User: How can an antibody grip a helical surface crowded with acidic side chains? Burying a carboxylate is costly unless a charge or hydrogen bond replaces the water around it, while the hydrophobic residues alongside need quite different partners. The target is a tail assembly chaperone from Ancylobacter, and the binder is an antibody Fv.

Target: MPIMDQLHTAQAATIPMVRVRHGSVVFDIDSLDEALAFATAHPHPGGAYEEMLRLLRGATDPEDVAEAGHAFQWWAEATNLVAGPVRC

Starting Fv: VH: QVQLVQSGAEVKKPGASVKVSCKAFGYTFAIGTLHWVRQAPGQGLEWVGWIFPGIGKTNYAQKFQGRVTMTRDTSISTAYMELSRLRSDDTAVYYCARRKSIGRSDSIWGQGTMVTVSS VL: DIQMTQSPSSVSASVGDRVTIACRASESVSNKLNWYQQRPGKAPQLLIYAASTLQSGVPSRFSGSGSGTDFTLTINSLQPEDFATYYCQQGETSRRTFGGGTKLEIK

Backbone model:
Amino acid sequence: MPIMDQLHTAQAATIPMVRVRHGSVVFDIDSLDEALAFATAHPHPGGAYEEMLRLLRGATDPEDVAEAGHAFQWWAEATNLVAGPVRC
Amino acid sequence: QVQLVQSGAEVKKPGASVKVSCKAFGYTFAIGTLHWVRQAPGQGLEWVGWIFPGIGKTNYAQKFQGRVTMTRDTSISTAYMELSRLRSDDTAVYYCARRKSIGRSDSIWGQGTMVTVSS
Amino acid sequence: DIQMTQSPSSVSASVGDRVTIACRASESVSNKLNWYQQRPGKAPQLLIYAASTLQSGVPSRFSGSGSGTDFTLTINSLQPEDFATYYCQQGETSRRTFGGGTKLEIK
Repeated sequence: MPIMDQLHTAQAATIPMVRVRHGSVVFDIDSLDEALAFATAHPHPGGAYEEMLRLLRGATDPEDVAEAGHAFQWWAEATNLVAGPVRC
Repeated sequence: QVQLVQSGAEVKKPGASVKVSCKAFGYTFAIGTLHWVRQAPGQGLEWVGWIFPGIGKTNYAQKFQGRVTMTRDTSISTAYMELSRLRSDDTAVYYCARRKSIGRSDSIWGQGTMVTVSS
Repeated sequence: DIQMTQSPSSVSASVGDRVTIACRASESVSNKLNWYQQRPGKAPQLLIYAASTLQSGVPSRFSGSGSGTDFTLTINSLQPEDFATYYCQQGETSRRTFGGGTKLEIK
């Protein structure tokens, strides 16, 4: 697959950064494409997972992007995937 | 069924504050952006702001900056809008509403809360 | 903020008539234009989103058109329940703005 996710994220699909963990690996997620890739690779069937995925896949304008990013952040927090900074 | 139920009418004096509640039913409260819109008697609709309840993120209309605070309690699926230093032109019906998002087919409004500000 | 201007401010019409309502934005809102219907004493209800897409359950006599700055709501074959106030609303920016409304009255 060519750089389709760079094409999506280069379209101003930046979201507030969320640091997430899977196993011993930490990811800094700051785009819709990265959030979607992480969530589809690491499904956690919490109550809002499917709705969050729908928002990530469908977001096209800045407010939809913001809502999708907030939903991803909430899902990551609710499922204990957030790897917050240990200092400060 | 998706529903938003608001608190009852309020009568306040100028200079006071009011806090209106909006309880959500039938959907995942944490990930539904919730808007507040007001309507003065005989007037049009005016957007006040929104909150994303899961993380508490807010955005307010410029004219309300410094006077409005939107909060929520996710454990009871309830959002709040507090407006301070009330004046007579704040008299209005205040609505909470879940916005229409891409991929969703519906927009849901609460029944409205009348706030009357009079001396 | 983007200003939304509706015209006319009121219109009188009879059951069965075709009515058009205009909404103009002070700058482009692309297709991010919603239409709401508000019956007296009731909360507004979404009719149309993305300029032309009907909300679920809205009768096909309602239609929306336009993009950029100029938008139109059309009601074909007015029914008694259509007498209400109609508002346009832009969703292009995070700070949403409404038009001033158009009151549709029975002639």

Model: We can compare each variant with the template, the best design up to that point. All structures and effects here are predicted, and none is measured. Antibody residues are marked heavy or light, and numbering runs sequentially along each chain.

User: What does heavy Ile31 to Pro do?

Model: Computed binding goes down. Neither the starting Fv nor this variant docks reliably, so contacts cannot explain it. Proline restricts the backbone and removes an amide hydrogen, which may not suit CDR-H1.

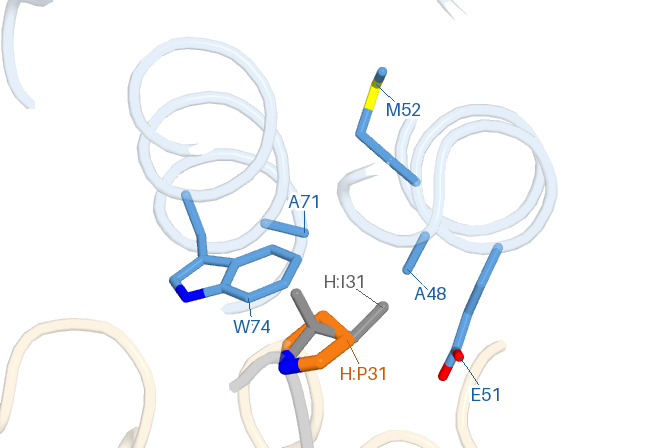
Heavy Ile31 to Pro, with the old side chain gray, the new one orange, and target Ala48, Glu51, Met52, Ala71 and Trp74 blue. These views use one predicted model apiece and draw its polar contacts as dashes; the text counts only contacts that most of the models share.

User: And heavy Thr33 to Val with heavy Arg104 to Glu?

Model: The pair is expected to reduce affinity, and the pose stays uncertain. CDR-H1 loses a hydroxyl while a CDR-H3 charge turns from positive to negative. Either could be unwelcome on an acidic surface, but their effects cannot be separated.

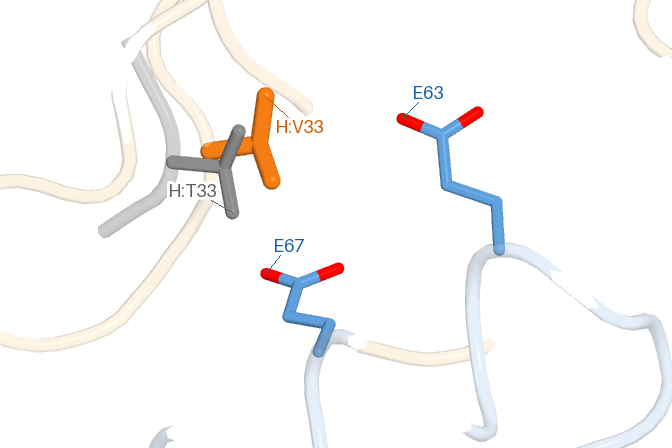
Heavy Thr33 to Val, with target Glu63 and Glu67.

User: What about heavy Thr33 to Lys alone?

Model: It lowers computed binding. There is no dependable pose to inspect, but adding a positive charge is apparently not enough, even against so acidic a target.

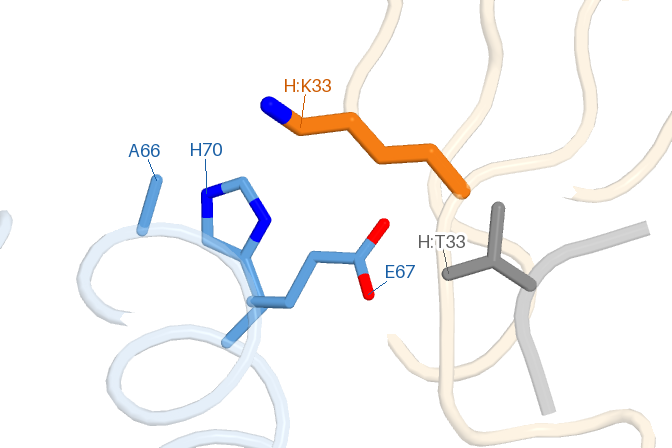
Heavy Thr33 to Lys, with target Ala66, Glu67 and His70.

User: How does heavy Arg99 to Gly fare with light Glu92 to Gln?

Model: Predicted affinity falls. The swaps remove a positive side chain from CDR-H3 and a negative charge from CDR-L3. With two changes and no settled pose, neither can be blamed individually.

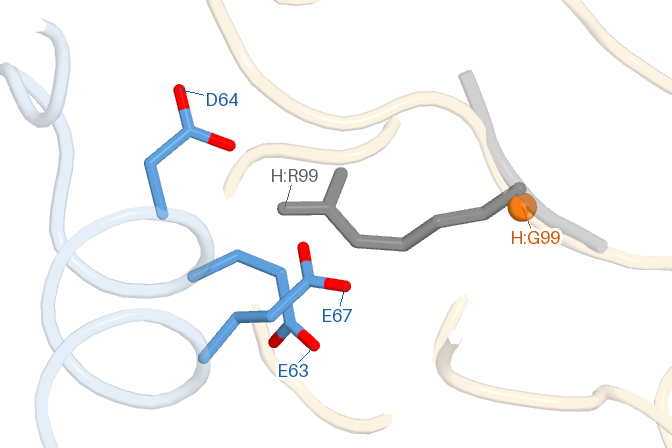
Heavy Arg99 to Gly, with target Glu63, Asp64 and Glu67.

User: Suppose we combine heavy Gly54 to Glu and heavy Arg104 to His.

Model: Computed binding goes down, again without a trustworthy pose. Adding an acid to CDR-H2 and replacing arginine with mostly neutral histidine both make the Fv more negative, so a poorer charge match is one possible cause.

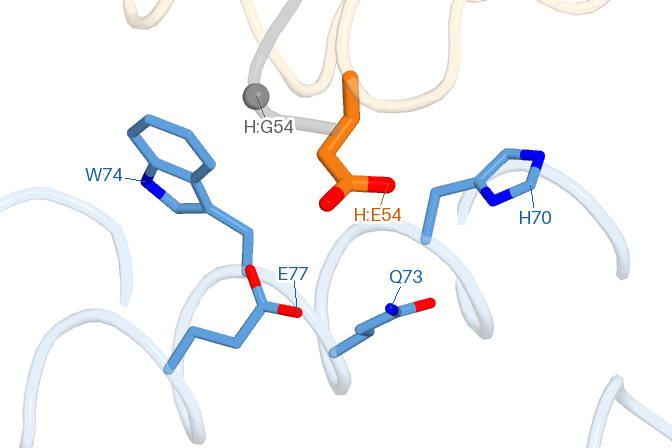
Heavy Gly54 to Glu, with target His70, Gln73, Trp74 and Glu77.

User: What happens with heavy Ile31 to Gln?

Model: This swap is expected to reduce affinity, so the starting Fv remains the template. No contacts can be assigned, though the glutamine and proline results together suggest a preference for a sizeable hydrophobic side chain here.

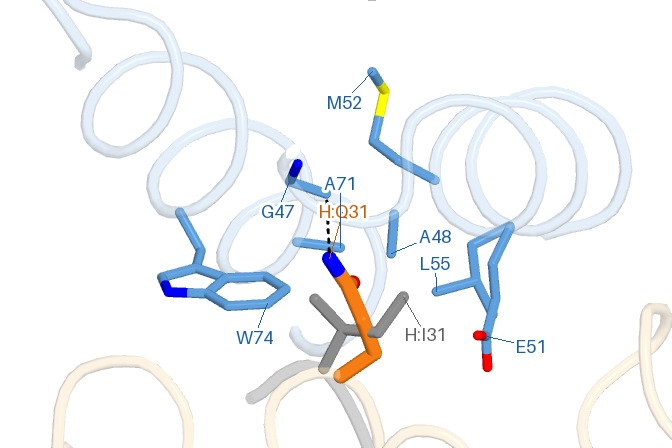
Heavy Ile31 to Gln, with target Glu51, Met52, Leu55, Ala71 and Trp74.

User: And heavy Ile102 to Gly?

Model: Computed binding goes up sharply, and this variant becomes the template. The Fv now takes a well-defined pose, with the backbone of heavy Gly102 hydrogen-bonded to target Asp64. Shedding a bulky, branched side chain plausibly gives CDR-H3 the room or flexibility to settle against the target.

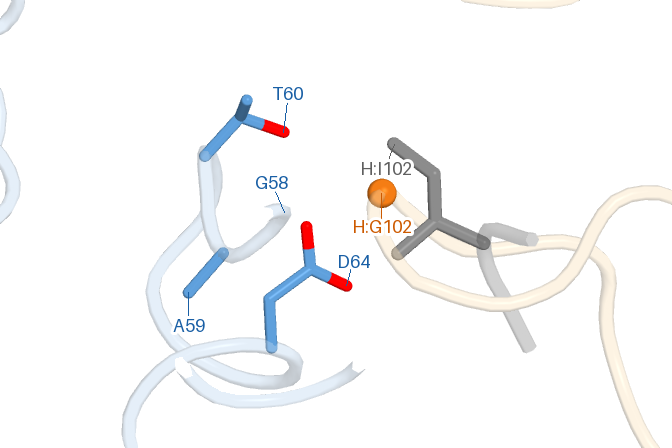
Heavy Ile102 to Gly, with target Gly58, Ala59, Thr60 and Asp64.

User: What comes of heavy Thr33 to Arg plus heavy Arg99 to Lys?

Model: Together they are expected to reduce affinity greatly. In the template, heavy Thr33 makes backbone and side-chain hydrogen bonds to target Glu67, while heavy Arg99 forms salt bridges with target Asp61, Glu63 and Asp64. The new heavy Arg33 keeps the backbone bond and pairs with target Glu63, but heavy Lys99 finds no lasting partner.

Target Glu63 also loses its bonds to heavy His35 and light Arg96, and target Glu51 its salt bridge to heavy Arg104. The new ion pair seems poor compensation for that network, although each swap's share is unknown.

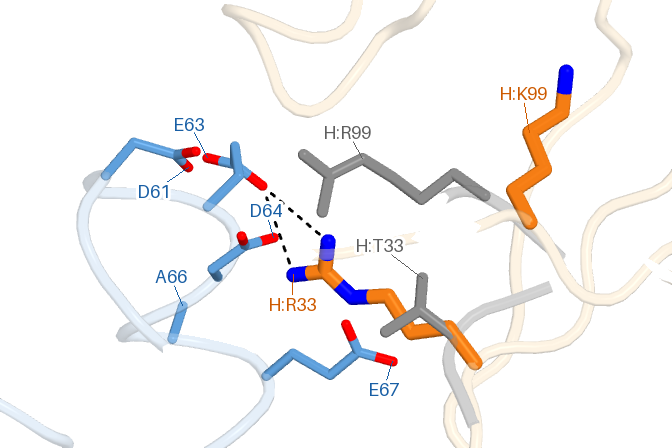
Heavy Thr33 to Arg and heavy Arg99 to Lys, with target Asp61, Glu63, Asp64 and Glu67.

User: How about heavy Gly102 to Glu?

Model: Computed binding drops. The glutamate trades the backbone bond to target Asp64 for a salt bridge with target Arg54. CDR-H2 gains some packing, but heavy Arg104 loses target Leu55 and Glu67, and heavy Thr28 loses its backbone bond to target Glu51. As with isoleucine, a side chain here may hinder the seating of the loop.

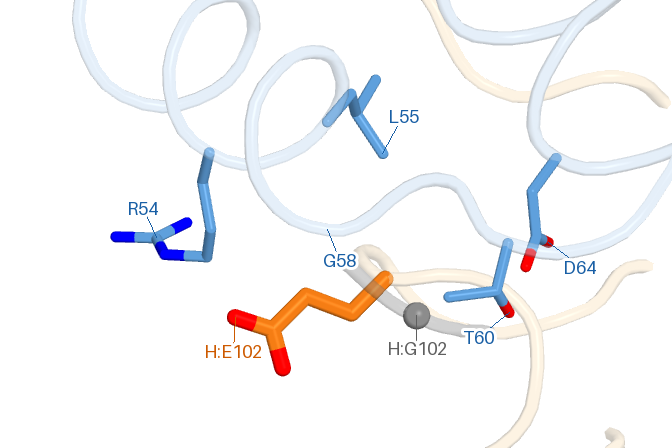
Heavy Gly102 to Glu, with target Arg54, Leu55, Thr60 and Asp64.

User: What does heavy Thr33 to Tyr give?

Model: A large fall in predicted affinity. Where threonine hydrogen-bonds to target Glu67, tyrosine leaves the Fv without a reliable pose. A small hydrogen-bonding residue seems to fit best: lysine, arginine and tyrosine are larger, and valine lacks the hydroxyl, though valine and arginine each come with a second swap.

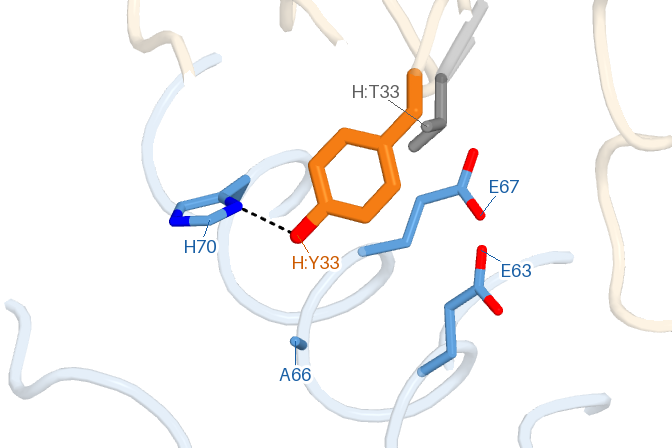
Heavy Thr33 to Tyr, with target Glu63, Ala66, Glu67 and His70.

User: And heavy Thr28 to Val?

Model: Computed binding goes down. This CDR-H1 threonine hydrogen-bonds to target Glu51 through backbone and side chain, and rests against target Ala48 and Trp74. Valine touches target Ala48 and Glu51 but makes neither bond. Since the two side chains have similar shapes, the missing hydroxyl is the likely cause.

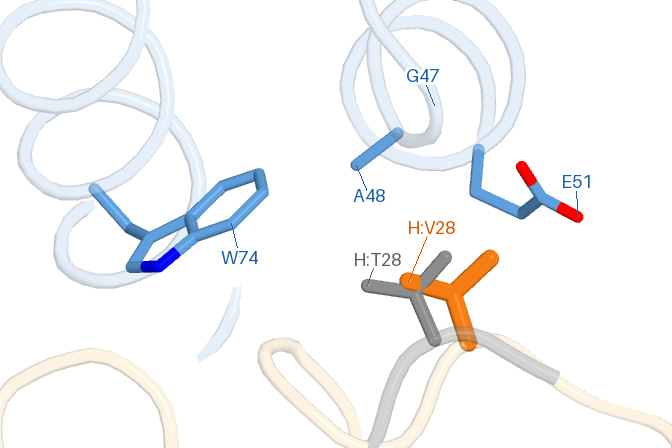
Heavy Thr28 to Val, with target Gly47, Ala48, Glu51 and Trp74.

User: What is the effect of heavy Arg104 to Pro?

Model: It is expected to reduce affinity severely. In the template, this arginine bridges to target Glu51 and Glu67 and lies against target Leu55. With proline, the pose becomes uncertain. Lost positive charge would also fit the paired variants carrying glutamate or histidine here, and proline may additionally distort CDR-H3.

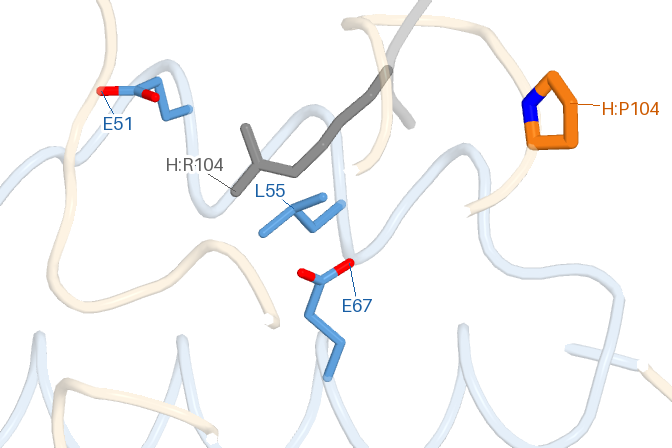
Heavy Arg104 to Pro, superimposed on the template's pose, with target Glu51, Leu55 and Glu67.

User: How does heavy His35 to Phe compare with the template?

Model: Its computed binding is lower. The histidine hydrogen-bonds to target Glu63, whereas phenylalanine has no polar ring atoms and makes no persistent target contact. New contacts elsewhere, including a hydrogen bond from heavy Ser101 to target Glu67, apparently fail to compensate.

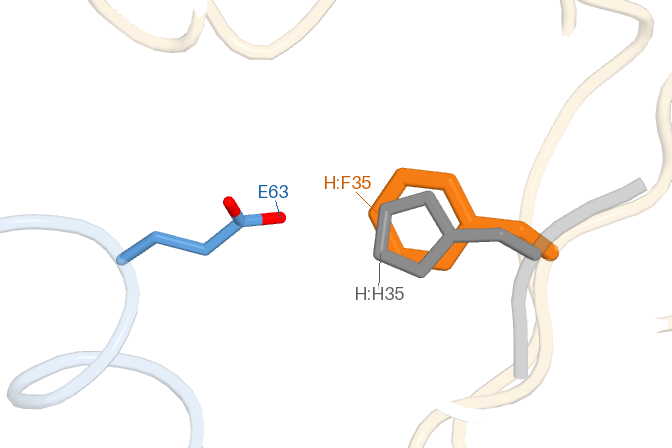
Heavy His35 to Phe, with target Glu63.

User: What about heavy Ile31 to Leu?

Model: Predicted affinity is essentially unchanged, and the template keeps isoleucine, which nestles among target Glu51, Leu55, Ala71 and Trp74. Leucine fills the same patch, exchanging target Leu55 for Ala48 and Met52, with some repacking nearby. Set beside proline and glutamine, this suggests that hydrophobic bulk matters more than the exact branching.

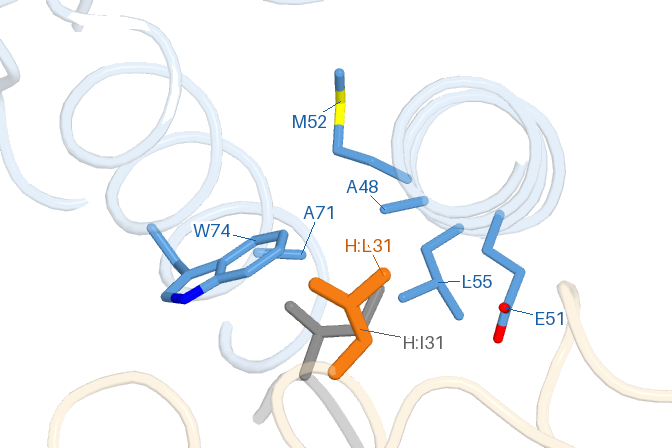
Heavy Ile31 to Leu, with target Ala48, Glu51, Met52, Leu55, Ala71 and Trp74.

User: And heavy Phe52 to His?

Model: Computed binding goes down steeply. This CDR-H2 phenylalanine lies against target Glu67 and His70, and the histidine variant has no dependable pose. A smaller, more polar ring probably cannot supply the same packing on the helix.

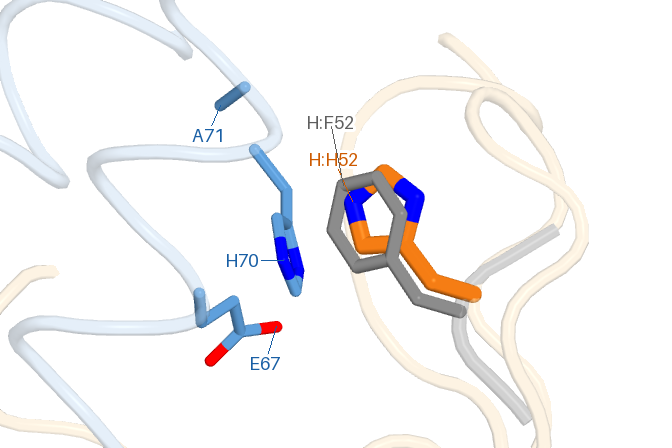
Heavy Phe52 to His, with target Glu67, His70 and Ala71.

User: What happens with heavy Gly32 to Ser and light Lys32 to Tyr?

Model: The pair is expected to enhance affinity, and both swaps enter the template. In CDR-L1, the lysine only grazes target Asp61, whereas tyrosine packs against target Asp61 and Pro62. Heavy Gly32 brushes target Glu67, and serine makes similarly faint contact with target Glu51 and Glu67. Heavy Trp50, Phe52 and Ile55 also gain packing against target His70, Ala71 and Trp74, respectively. The ring is a tempting explanation, but neither swap appears alone.

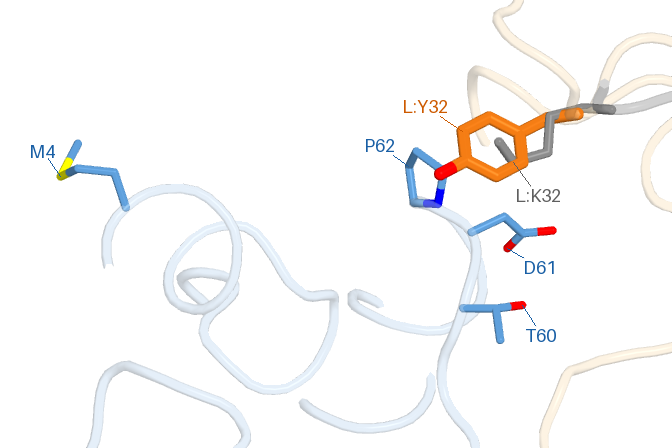
Light Lys32 to Tyr, with target Met4, Thr60, Asp61 and Pro62.

User: What does light Tyr32 to Phe do?

Model: Computed binding holds level, so tyrosine stays. Phenylalanine likewise covers target Asp61 and Pro62, which suggests that the ring makes this contact and the hydroxyl adds little.

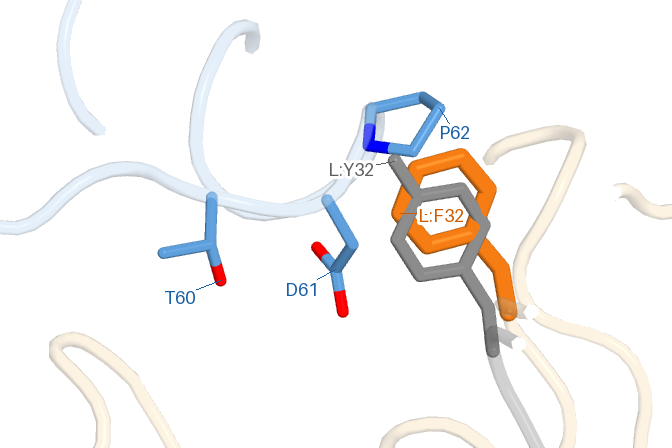
Light Tyr32 to Phe, with target Thr60, Asp61 and Pro62.

User: And light Ser94 to Thr?

Model: Computed binding goes up, and the swap joins the template. Both residues sit against target Glu63 from CDR-L3, so the contacts do not explain the gain. The extra methyl group might improve the fit or steady the loop.

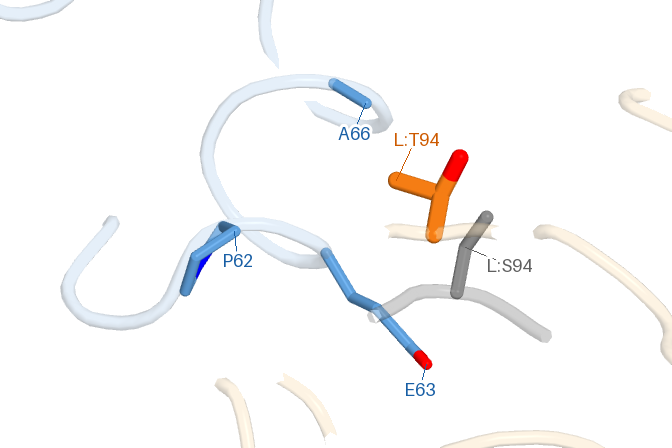
Light Ser94 to Thr, with target Pro62, Glu63 and Ala66.

User: Which variant ranks highest overall?

Model: The one carrying heavy Gly32 to Ser, heavy Ile102 to Gly, light Lys32 to Tyr and light Ser94 to Thr. Its computed binding is far above that of the starting Fv, and its interface is confidently modelled.

Its sequence: VH: QVQLVQSGAEVKKPGASVKVSCKAFGYTFAISTLHWVRQAPGQGLEWVGWIFPGIGKTNYAQKFQGRVTMTRDTSISTAYMELSRLRSDDTAVYYCARRKSGGRSDSIWGQGTMVTVSS VL: DIQMTQSPSSVSASVGDRVTIACRASESVSNYLNWYQQRPGKAPQLLIYAASTLQSGVPSRFSGSGSGTDFTLTINSLQPEDFATYYCQQGETTRRTFGGGTKLEIK

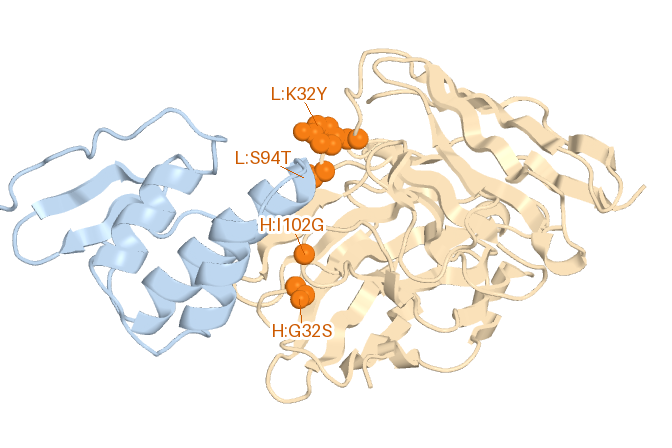
The whole complex, with the target pale blue, the Fv pale orange and the side chains that differ from the start as orange spheres.

User: So what does this target want from a binder?

Model: The predictions favor precisely placed partners for its acids. Heavy Arg99 pairs with target Asp61, Glu63 and Asp64, and light Arg96 with target Glu63. The small hydroxyl side chains of heavy Thr28 and Thr33 serve target Glu51 and Glu67, respectively. Heavy His35 and Arg104 are also favored over their replacements, although their contacts in an earlier template are not among the top variant's main ones.

Around these, the models favor hydrophobic packing: isoleucine or leucine at heavy 31 against target Ala71 and Trp74, and heavy Phe52, flanked by heavy Trp50 and Ile55, around target His70. Tyrosine or phenylalanine at light 32 suits target Asp61 and Pro62, threonine is preferred to serine at light 94, and glycine at heavy 102 appears to let CDR-H3 settle.

The predictions argue against bulk at heavy 33 or 102, proline at heavy 31 or 104, polar replacements at heavy 31 or 52, and removing the groups that bond to the target's carboxylates. Positive charge is expected to help only where it reaches an acid without disturbing the neighboring contacts.